# An antibody interface with an Rrf2 family regulator

An arginine in a loop, just beyond a short strand and near a lysine-bearing helix, marks the site studied here on an Rrf2 family transcriptional regulator from Candidatus Marinimicrobia. The binder was an antibody Fv. All structures and outcomes were computed, and none was measured experimentally.

Target sequence: MIQVTKAGEYGLRALAYLVNQGPGVKVSIAEISQARQIPEPYLRKLLKPLIQKGILVSIRGVAGGVMVGRPLEEITFLEVIEALEGPINLNTCLVHNETCQFIGDCGMHPVWIEAQEAMFKILGGKTLNALLDPH

Starting design: VH: EVQLVESGGGLVQPGGSLRLSCAASGYTLGTYYINWVRQAPGKGLEWVGDILYYFGTTNYNQNFKDRFTISRDKSKNTAYLQMNSLRAEDTAVYYCARRLYPGSPASGFAYWGQGTLVTVSS VL: DIQMTQSPSSLSASVGDRVTITCRASESVSDLLDDYLNWFQQKPGKAPKLLIYSADNLQSGVPSRFSGSGSGTDFTLTISSLQPEDFATYYCHQSYSVTEAFGQGTKVEIK

Predicted complex (target, then binder):
Amino acid sequence: MIQVTKAGEYGLRALAYLVNQGPGVKVSIAEISQARQIPEPYLRKLLKPLIQKGILVSIRGVAGGVMVGRPLEEITFLEVIEALEGPINLNTCLVHNETCQFIGDCGMHPVWIEAQEAMFKILGGKTLNALLDPH
Amino acid sequence: EVQLVESGGGLVQPGGSLRLSCAASGYTLGTYYINWVRQAPGKGLEWVGDILYYFGTTNYNQNFKDRFTISRDKSKNTAYLQMNSLRAEDTAVYYCARRLYPGSPASGFAYWGQGTLVTVSS
Amino acid sequence: DIQMTQSPSSLSASVGDRVTITCRASESVSDLLDDYLNWFQQKPGKAPKLLIYSADNLQSGVPSRFSGSGSGTDFTLTISSLQPEDFATYYCHQSYSVTEAFGQGTKVEIK
Repeated sequence: MIQVTKAGEYGLRALAYLVNQGPGVKVSIAEISQARQIPEPYLRKLLKPLIQKGILVSIRGVAGGVMVGRPLEEITFLEVIEALEGPINLNTCLVHNETCQFIGDCGMHPVWIEAQEAMFKILGGKTLNALLDPH
Repeated sequence: EVQLVESGGGLVQPGGSLRLSCAASGYTLGTYYINWVRQAPGKGLEWVGDILYYFGTTNYNQNFKDRFTISRDKSKNTAYLQMNSLRAEDTAVYYCARRLYPGSPASGFAYWGQGTLVTVSS
Repeated sequence: DIQMTQSPSSLSASVGDRVTITCRASESVSDLLDDYLNWFQQKPGKAPKLLIYSADNLQSGVPSRFSGSGSGTDFTLTISSLQPEDFATYYCHQSYSVTEAFGQGTKVEIK
């Protein structure tokens, strides 16, 4: 079964908190940790790929923290999930074709491609605006 | 391929002004900190200032207080260094530089332009 | 502002020598996210080249004879076996403060 890992789930929870603080609002690691019940060492590990990809920006100084790095409408769920989980593949044959002895003659390979493209279309079409609380 | 290209250097008289440009190609400047660093002939590196490109937030070396301004034009994928009230000691090669990771000020300057020479003399 | 002091200002060494350069910050350049200390190599007429970022991370394409260590206020760049192409000037750089700074540089010369 395909599912988001613990890292992805906690990363999305932390990001949802940040998103709801507003654009350009800096939030400390301690505040996110307390608000979302994520231990600070683990939270730092989760945030690092988001910072490296520019989804978040790390703000320097004694009262350092993070903020959302781009407009919410420009950040897709797909890029967030891939930053947290790595590349998404529905089947190993979509990663390394040589792992399937039937590649090239496999009727299922095209079906997996189509399914994965459909998933990428949905996740790539949804942005972090979806994480905003209704007001 | 990632490239930064500085332009706008040249000879200027004391008290004059110049605007340097840092144009990026091969990527968008996005959420990168774009930095200006200078080096006077025979001297060490001196950090001039930065801009968080998307938000336009700037920081400056206090030695350039009120004389230098960093800005950007998002439509041109370009950052600028406006230098006013130039003095002989501002003679230097001016580099723009980009960090390795977009959102991380702890990642060092992995990408540098070729530099543009500014000469301030009568 | 955070003052960055490199030691020594210059040194003479032979090919094969182990070289150590230190960088001291006037206050901590580390927080819970990172160590904001970077090392650069510069040869005459060239732009600086990033060697080490975040105190101890080797930049892509940099030989493994280069290493960085330290945290807080005291940092070290080590070249385990000096090569002819390593004769250059080395700079530390702090990016912790919103007003960043370089050390004064360390010139490594052939003996």

Numbering runs sequentially along each chain. Binder residues are labelled heavy-chain or light-chain, and all others belong to the target.

## The arginine loop and its surroundings

Round 1 made light-chain S95G in CDR-L3, where the serine's backbone hydrogen-bonded to the target arginine, Arg60. The variant ranked lower than the starting design. It could not be placed reliably on the target; since glycine retains the bonding backbone atoms, added flexibility may have been responsible.

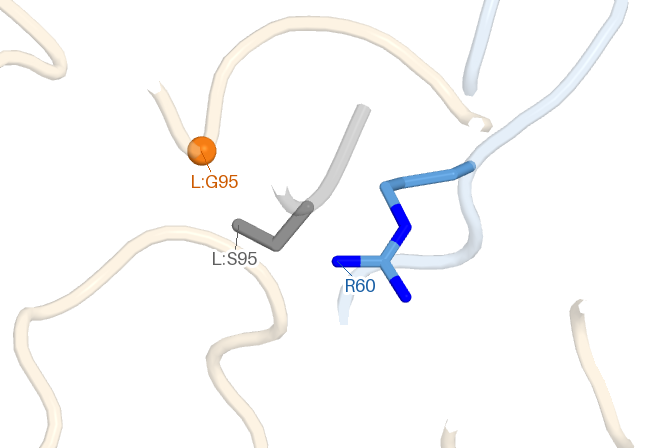
Light-chain S95G beside target Arg60, with the old side chain gray, the new one orange and the target blue. Each close-up shows one of several predicted models, with close polar atoms joined by dashes; the text goes by what most predictions agree on, which may be fewer bonds.

Round 2 combined heavy-chain T31D/S104L with light-chain Y96L/S97N. The threonine had rested against Gly69, the heavy-chain serine had grazed Ile51, and both light-chain residues had brushed Arg60. Computed binding went down. The modelled complex was too uncertain to implicate any one substitution.

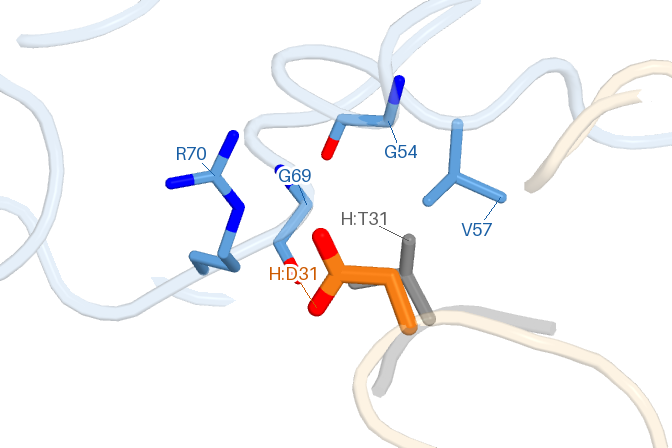
Heavy-chain T31D, overlaid on the earlier pose, near target Gly54, Val57, Gly69 and Arg70.

Round 3 introduced heavy-chain D50G/F55I and light-chain L33F/E100R. The two acidic residues had formed salt bridges with Arg60, the phenylalanine had contacted Met67 and Gly69, and the leucine had met Arg44. This variant was inferior by the score, leaving the starting design as the running best. No dependable structure emerged, but removing acids and adding a positive charge beside Arg60 was plausibly unfavorable.

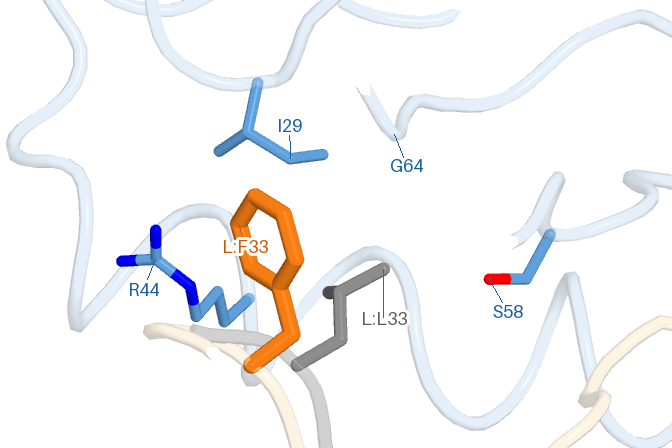
Light-chain L33F, overlaid on the earlier pose, with target Ile29, Arg44, Ser58 and Gly64.

## The heavy-chain loops along the target strands

Round 4 made heavy-chain Y54V in CDR-H2, replacing a tyrosine that lay against Pro71. Computed binding went up sharply, and the variant became the running best. Valine itself only skimmed Gly69, but heavy-chain Leu52 now reached Ile59, heavy-chain Phe55 reached Val57, and the backbone of heavy-chain Pro105 hydrogen-bonded to Arg60. Removing the bulky ring may have let the loops settle closer to the strand.

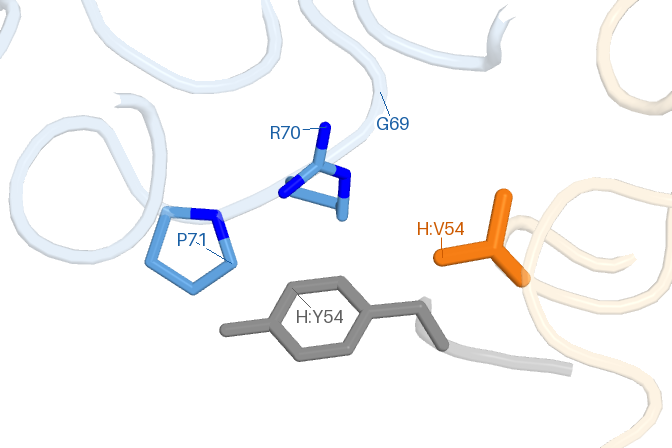
Heavy-chain Y54V beside target Gly69, Arg70 and Pro71.

Round 5 paired heavy-chain D50G/V54N with light-chain Y96N/E100Q, replacing the acids bridged to Arg60, the valine near Gly69 and a tyrosine at the fringe of Arg60. The design ranked far lower than the running best. Its placement was uncertain, although lost charge pairing with the arginine was a likely contributor.

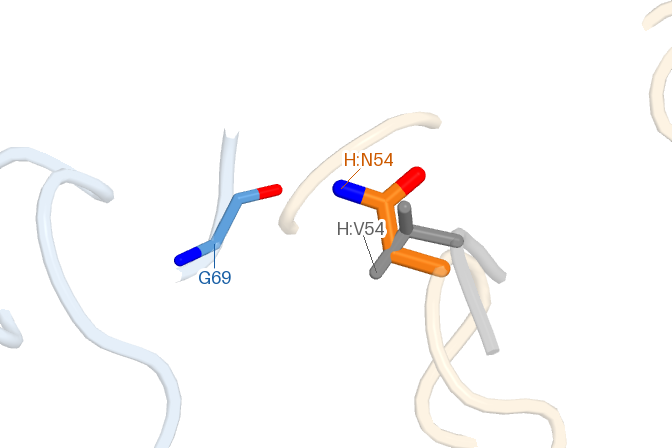
Heavy-chain V54N, overlaid on the earlier pose, near target Gly69.

Round 6 tested heavy-chain Y33W in CDR-H1, where tyrosine hydrogen-bonded to the backbone of Ser58. The substitution was expected to reduce affinity greatly. Tryptophan lost that bond and made only glancing contact with Ser58 and Ile59, suggesting that the larger ring sat poorly among these particular neighbors.

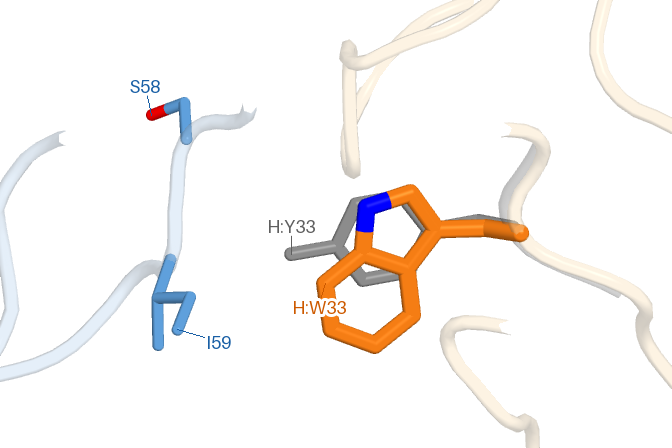
Heavy-chain Y33W beside target Ser58 and Ile59.

Round 7 made heavy-chain Y33W/F55Y/P102A. The tyrosine had bonded to Ser58, the phenylalanine had covered Val57 and Met67, and the proline had lain along Gln52, Lys53 and Gly54. The combination ranked lower than the running best. Tryptophan kept the Ser58 bond and contacted Ile59, while the new tyrosine added Gly24 and a hydrogen bond to the Val68 backbone. Alanine, however, scarcely reached the helix end, heavy-chain Leu52 left Ile59, and light-chain Leu32 left Pro41. These losses may have outweighed the gains.

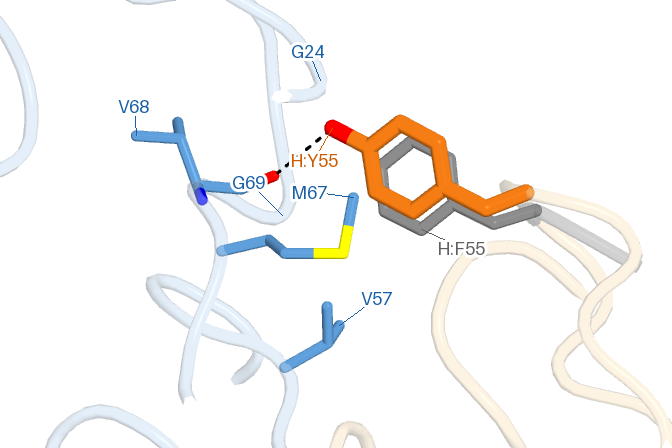
Heavy-chain F55Y among target Gly24, Val57, Met67, Val68 and Gly69.

Round 8 combined heavy-chain L52D/R99A/Y101L with light-chain L32G. In order, the old residues had contacted Val57 and Ile59, sat near the like-charged Arg60, leaned on Gln52, and touched Pro41. Computed binding fell steeply. No reliable arrangement was found; an aspartate facing hydrophobic residues, together with lost packing, may have cost more than any relief of repulsion returned.

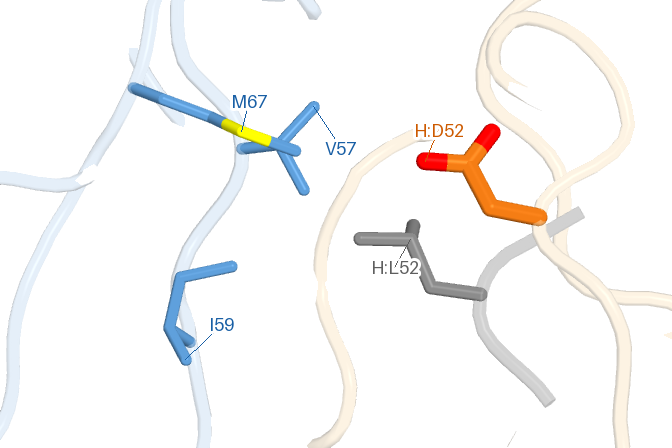
Heavy-chain L52D near target Val57, Ile59 and Met67.

Round 9 brought together heavy-chain Y33W/T57I and light-chain E100D. The tyrosine had bonded to Ser58, the threonine had grazed Ile59, and the glutamate had lain against Arg60 in a salt bridge. Superior by the score, this design became the running best. Tryptophan held the Ser58 bond, and both it and the isoleucine contacted Ile59, which heavy-chain Leu52 released. Aspartate preserved the salt bridge, and the backbone of light-chain Val98 gained a hydrogen bond to Arg60. Since tryptophan alone had fared badly, its fit apparently depended on the accompanying substitutions.

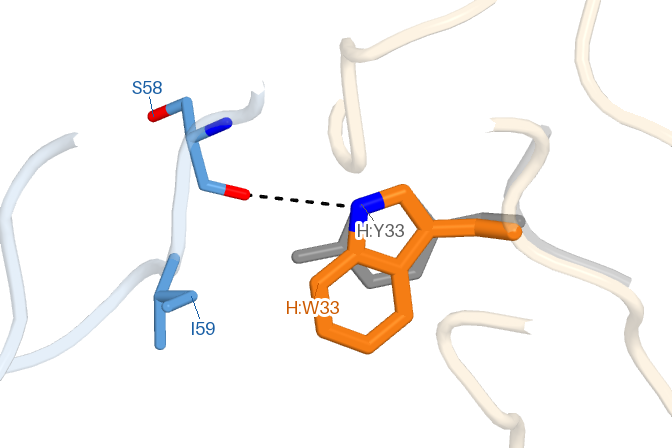
Heavy-chain Y33W with target Ser58 and Ile59.

## CDR-H3, CDR-H2 and the arginine pocket

Round 10 introduced heavy-chain Y101L/G103M and light-chain L32I. The tyrosine had contacted Gln52, the glycine had paired backbone to backbone with Ser58, and the leucine had lightly touched Pro41. The variant ranked far lower. Its structure on the target was uncertain, but methionine may have crowded a close backbone approach that glycine allowed.

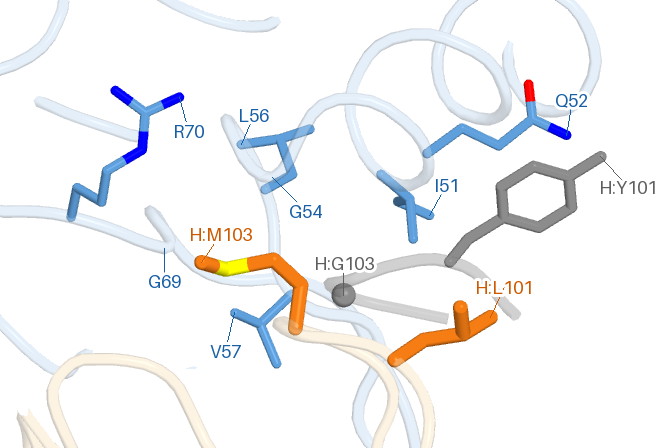
Heavy-chain Y101L/G103M near target Ile51, Gln52, Gly54, Leu56 and Val57.

Round 11 made heavy-chain D50G alone, at an aspartate salt-bridged to Arg60. A large reduction in affinity was expected. Glycine made no stable target contact, and heavy-chain Trp33 lost its hold on Ser58 and Ile59. The aspartate thus seemed both to balance the arginine's charge and to support the neighboring strand contacts.

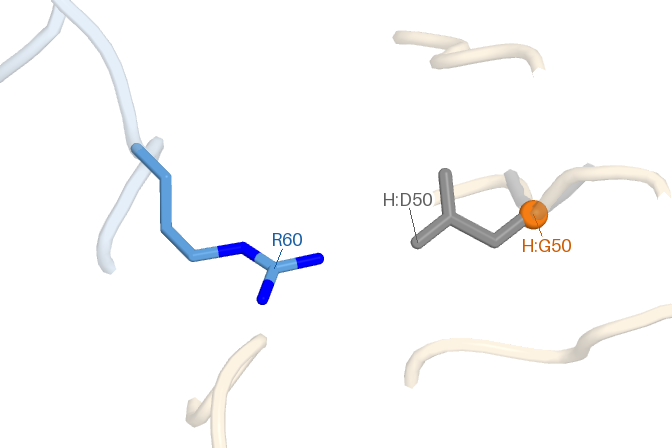
Heavy-chain D50G beside target Arg60.

Round 12 tested heavy-chain W33Y/V54I/Y101I/P105S. The tryptophan had engaged Ser58 and Ile59, the valine had skimmed Gly69, the tyrosine had met Gln52, and the proline had contacted Ser58 and bonded to Arg60. The result was far inferior by the score. Without a trustworthy model of the complex, the contacts could not explain the drop.

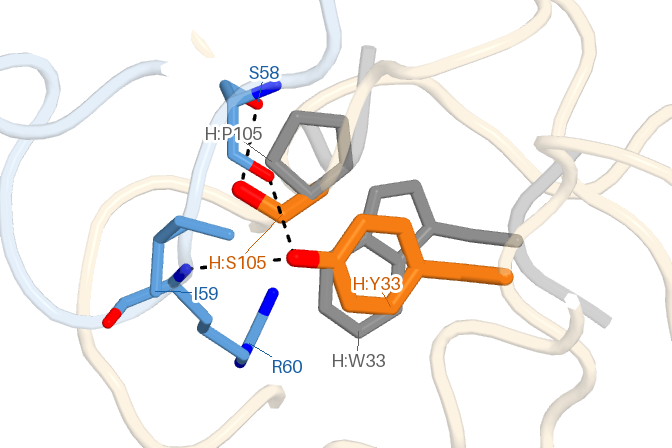
Heavy-chain W33Y/P105S along target Ser58, Ile59 and Arg60.

Round 13 combined heavy-chain F55Y/P105A/A106S with light-chain Y96L. The phenylalanine had covered Val57 and Met67, the proline had engaged Ser58 and Arg60, and the other two had brushed Arg60. Computed binding went up, making this the running best. Tyrosine retained the ring's contacts, reached Gly24 and hydrogen-bonded to the Val68 backbone. Alanine kept the Arg60 interactions and added a backbone bond to Ser58, while heavy-chain Gly103 regained one to Ile51. The serine and leucine stayed peripheral. Better hydrogen bonding probably helped, though no substitution was isolated.

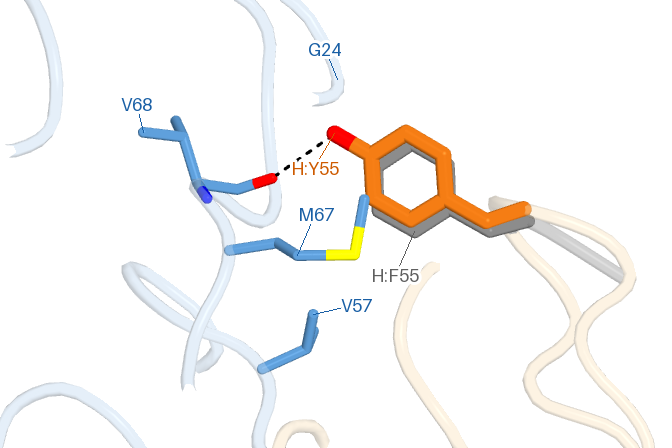
Heavy-chain F55Y among target Gly24, Val57, Met67 and Val68.

Round 14 made heavy-chain D50Y/Y55I/G103P, replacing the aspartate bridged to Arg60, the tyrosine spanning Gly24, Val57, Met67 and Val68, and the glycine bonded to Ile51 and Ser58. The design ranked far lower. It had no well-defined placement, plausibly because the negative charge was gone and proline lacks a backbone hydrogen to donate.

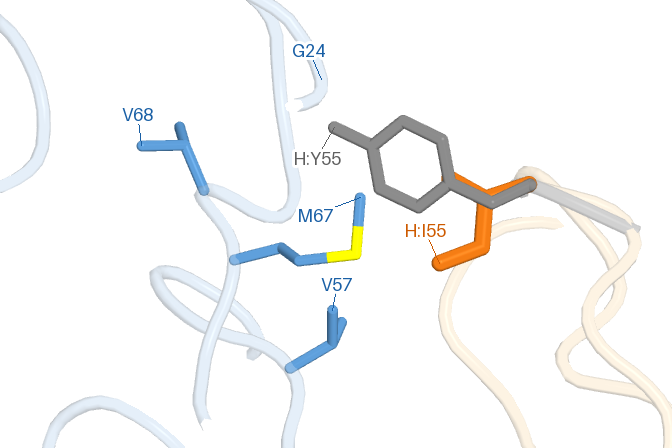
Heavy-chain Y55I, overlaid on the earlier pose, with target Gly24, Val57, Met67 and Val68.

Round 15 joined heavy-chain V54K/I57L to light-chain L96A/D100E. The valine had grazed Gly69, the isoleucine had contacted Ile59, the leucine had brushed Arg60, and the aspartate had bridged to it. Computed binding went down markedly. The complex was not modelled reliably, but a long, positive lysine near Arg70 may have been unfavorable.

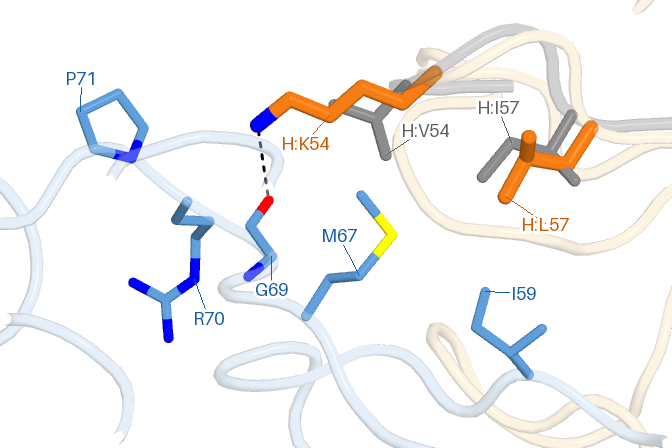
Heavy-chain V54K/I57L near target Ile59, Met67, Gly69, Arg70 and Pro71.

## The interface as a whole

The round 13 design was the best overall and ranked far higher than the start. It carried heavy-chain Y33W/Y54V/F55Y/T57I/P105A/A106S and light-chain Y96L/E100D.

Final design: VH: EVQLVESGGGLVQPGGSLRLSCAASGYTLGTYWINWVRQAPGKGLEWVGDILYVYGITNYNQNFKDRFTISRDKSKNTAYLQMNSLRAEDTAVYYCARRLYPGSASSGFAYWGQGTLVTVSS VL: DIQMTQSPSSLSASVGDRVTITCRASESVSDLLDDYLNWFQQKPGKAPKLLIYSADNLQSGVPSRFSGSGSGTDFTLTISSLQPEDFATYYCHQSLSVTDAFGQGTKVEIK

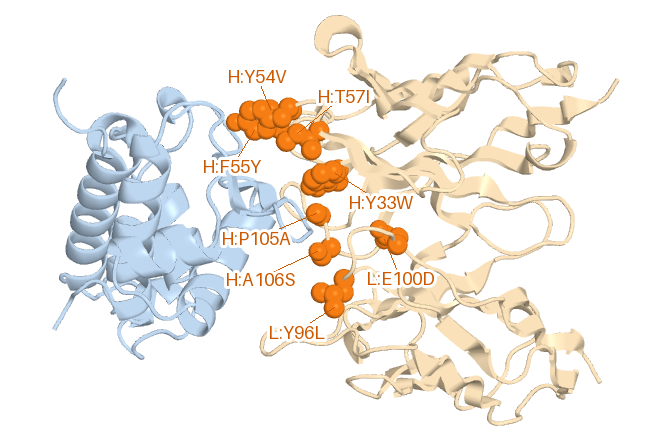
The final complex, with the target pale blue, the binder pale orange and side chains differing from the start as orange spheres.

The predictions favored surrounding Arg60 with acids at heavy-chain position 50 and light-chain position 100, supported by backbone hydrogen bonds from CDR-L3 and heavy-chain Ala105. Along the strands, they favored glycine at heavy-chain position 103, hydrophobic side chains at heavy-chain positions 52 and 57, and hydrogen-bonding aromatics at heavy-chain positions 33 and 55, with tryptophan at the former succeeding only in combination. Compact valine at heavy-chain position 54 gave the only gain traced to a single substitution. At the helix, the best design retained packing by heavy-chain Tyr101 and Pro102 and light-chain Leu32 and Leu33, along with a salt bridge from light-chain Asp34 to Lys48.

The predictions disfavored glycine in place of heavy-chain Asp50 or light-chain Ser95. On the weaker evidence of combined substitutions, they also argued against charge facing Val57 and Ile59, polar or charged residues at heavy-chain position 54, and replacement of heavy-chain Tyr101 or Gly103.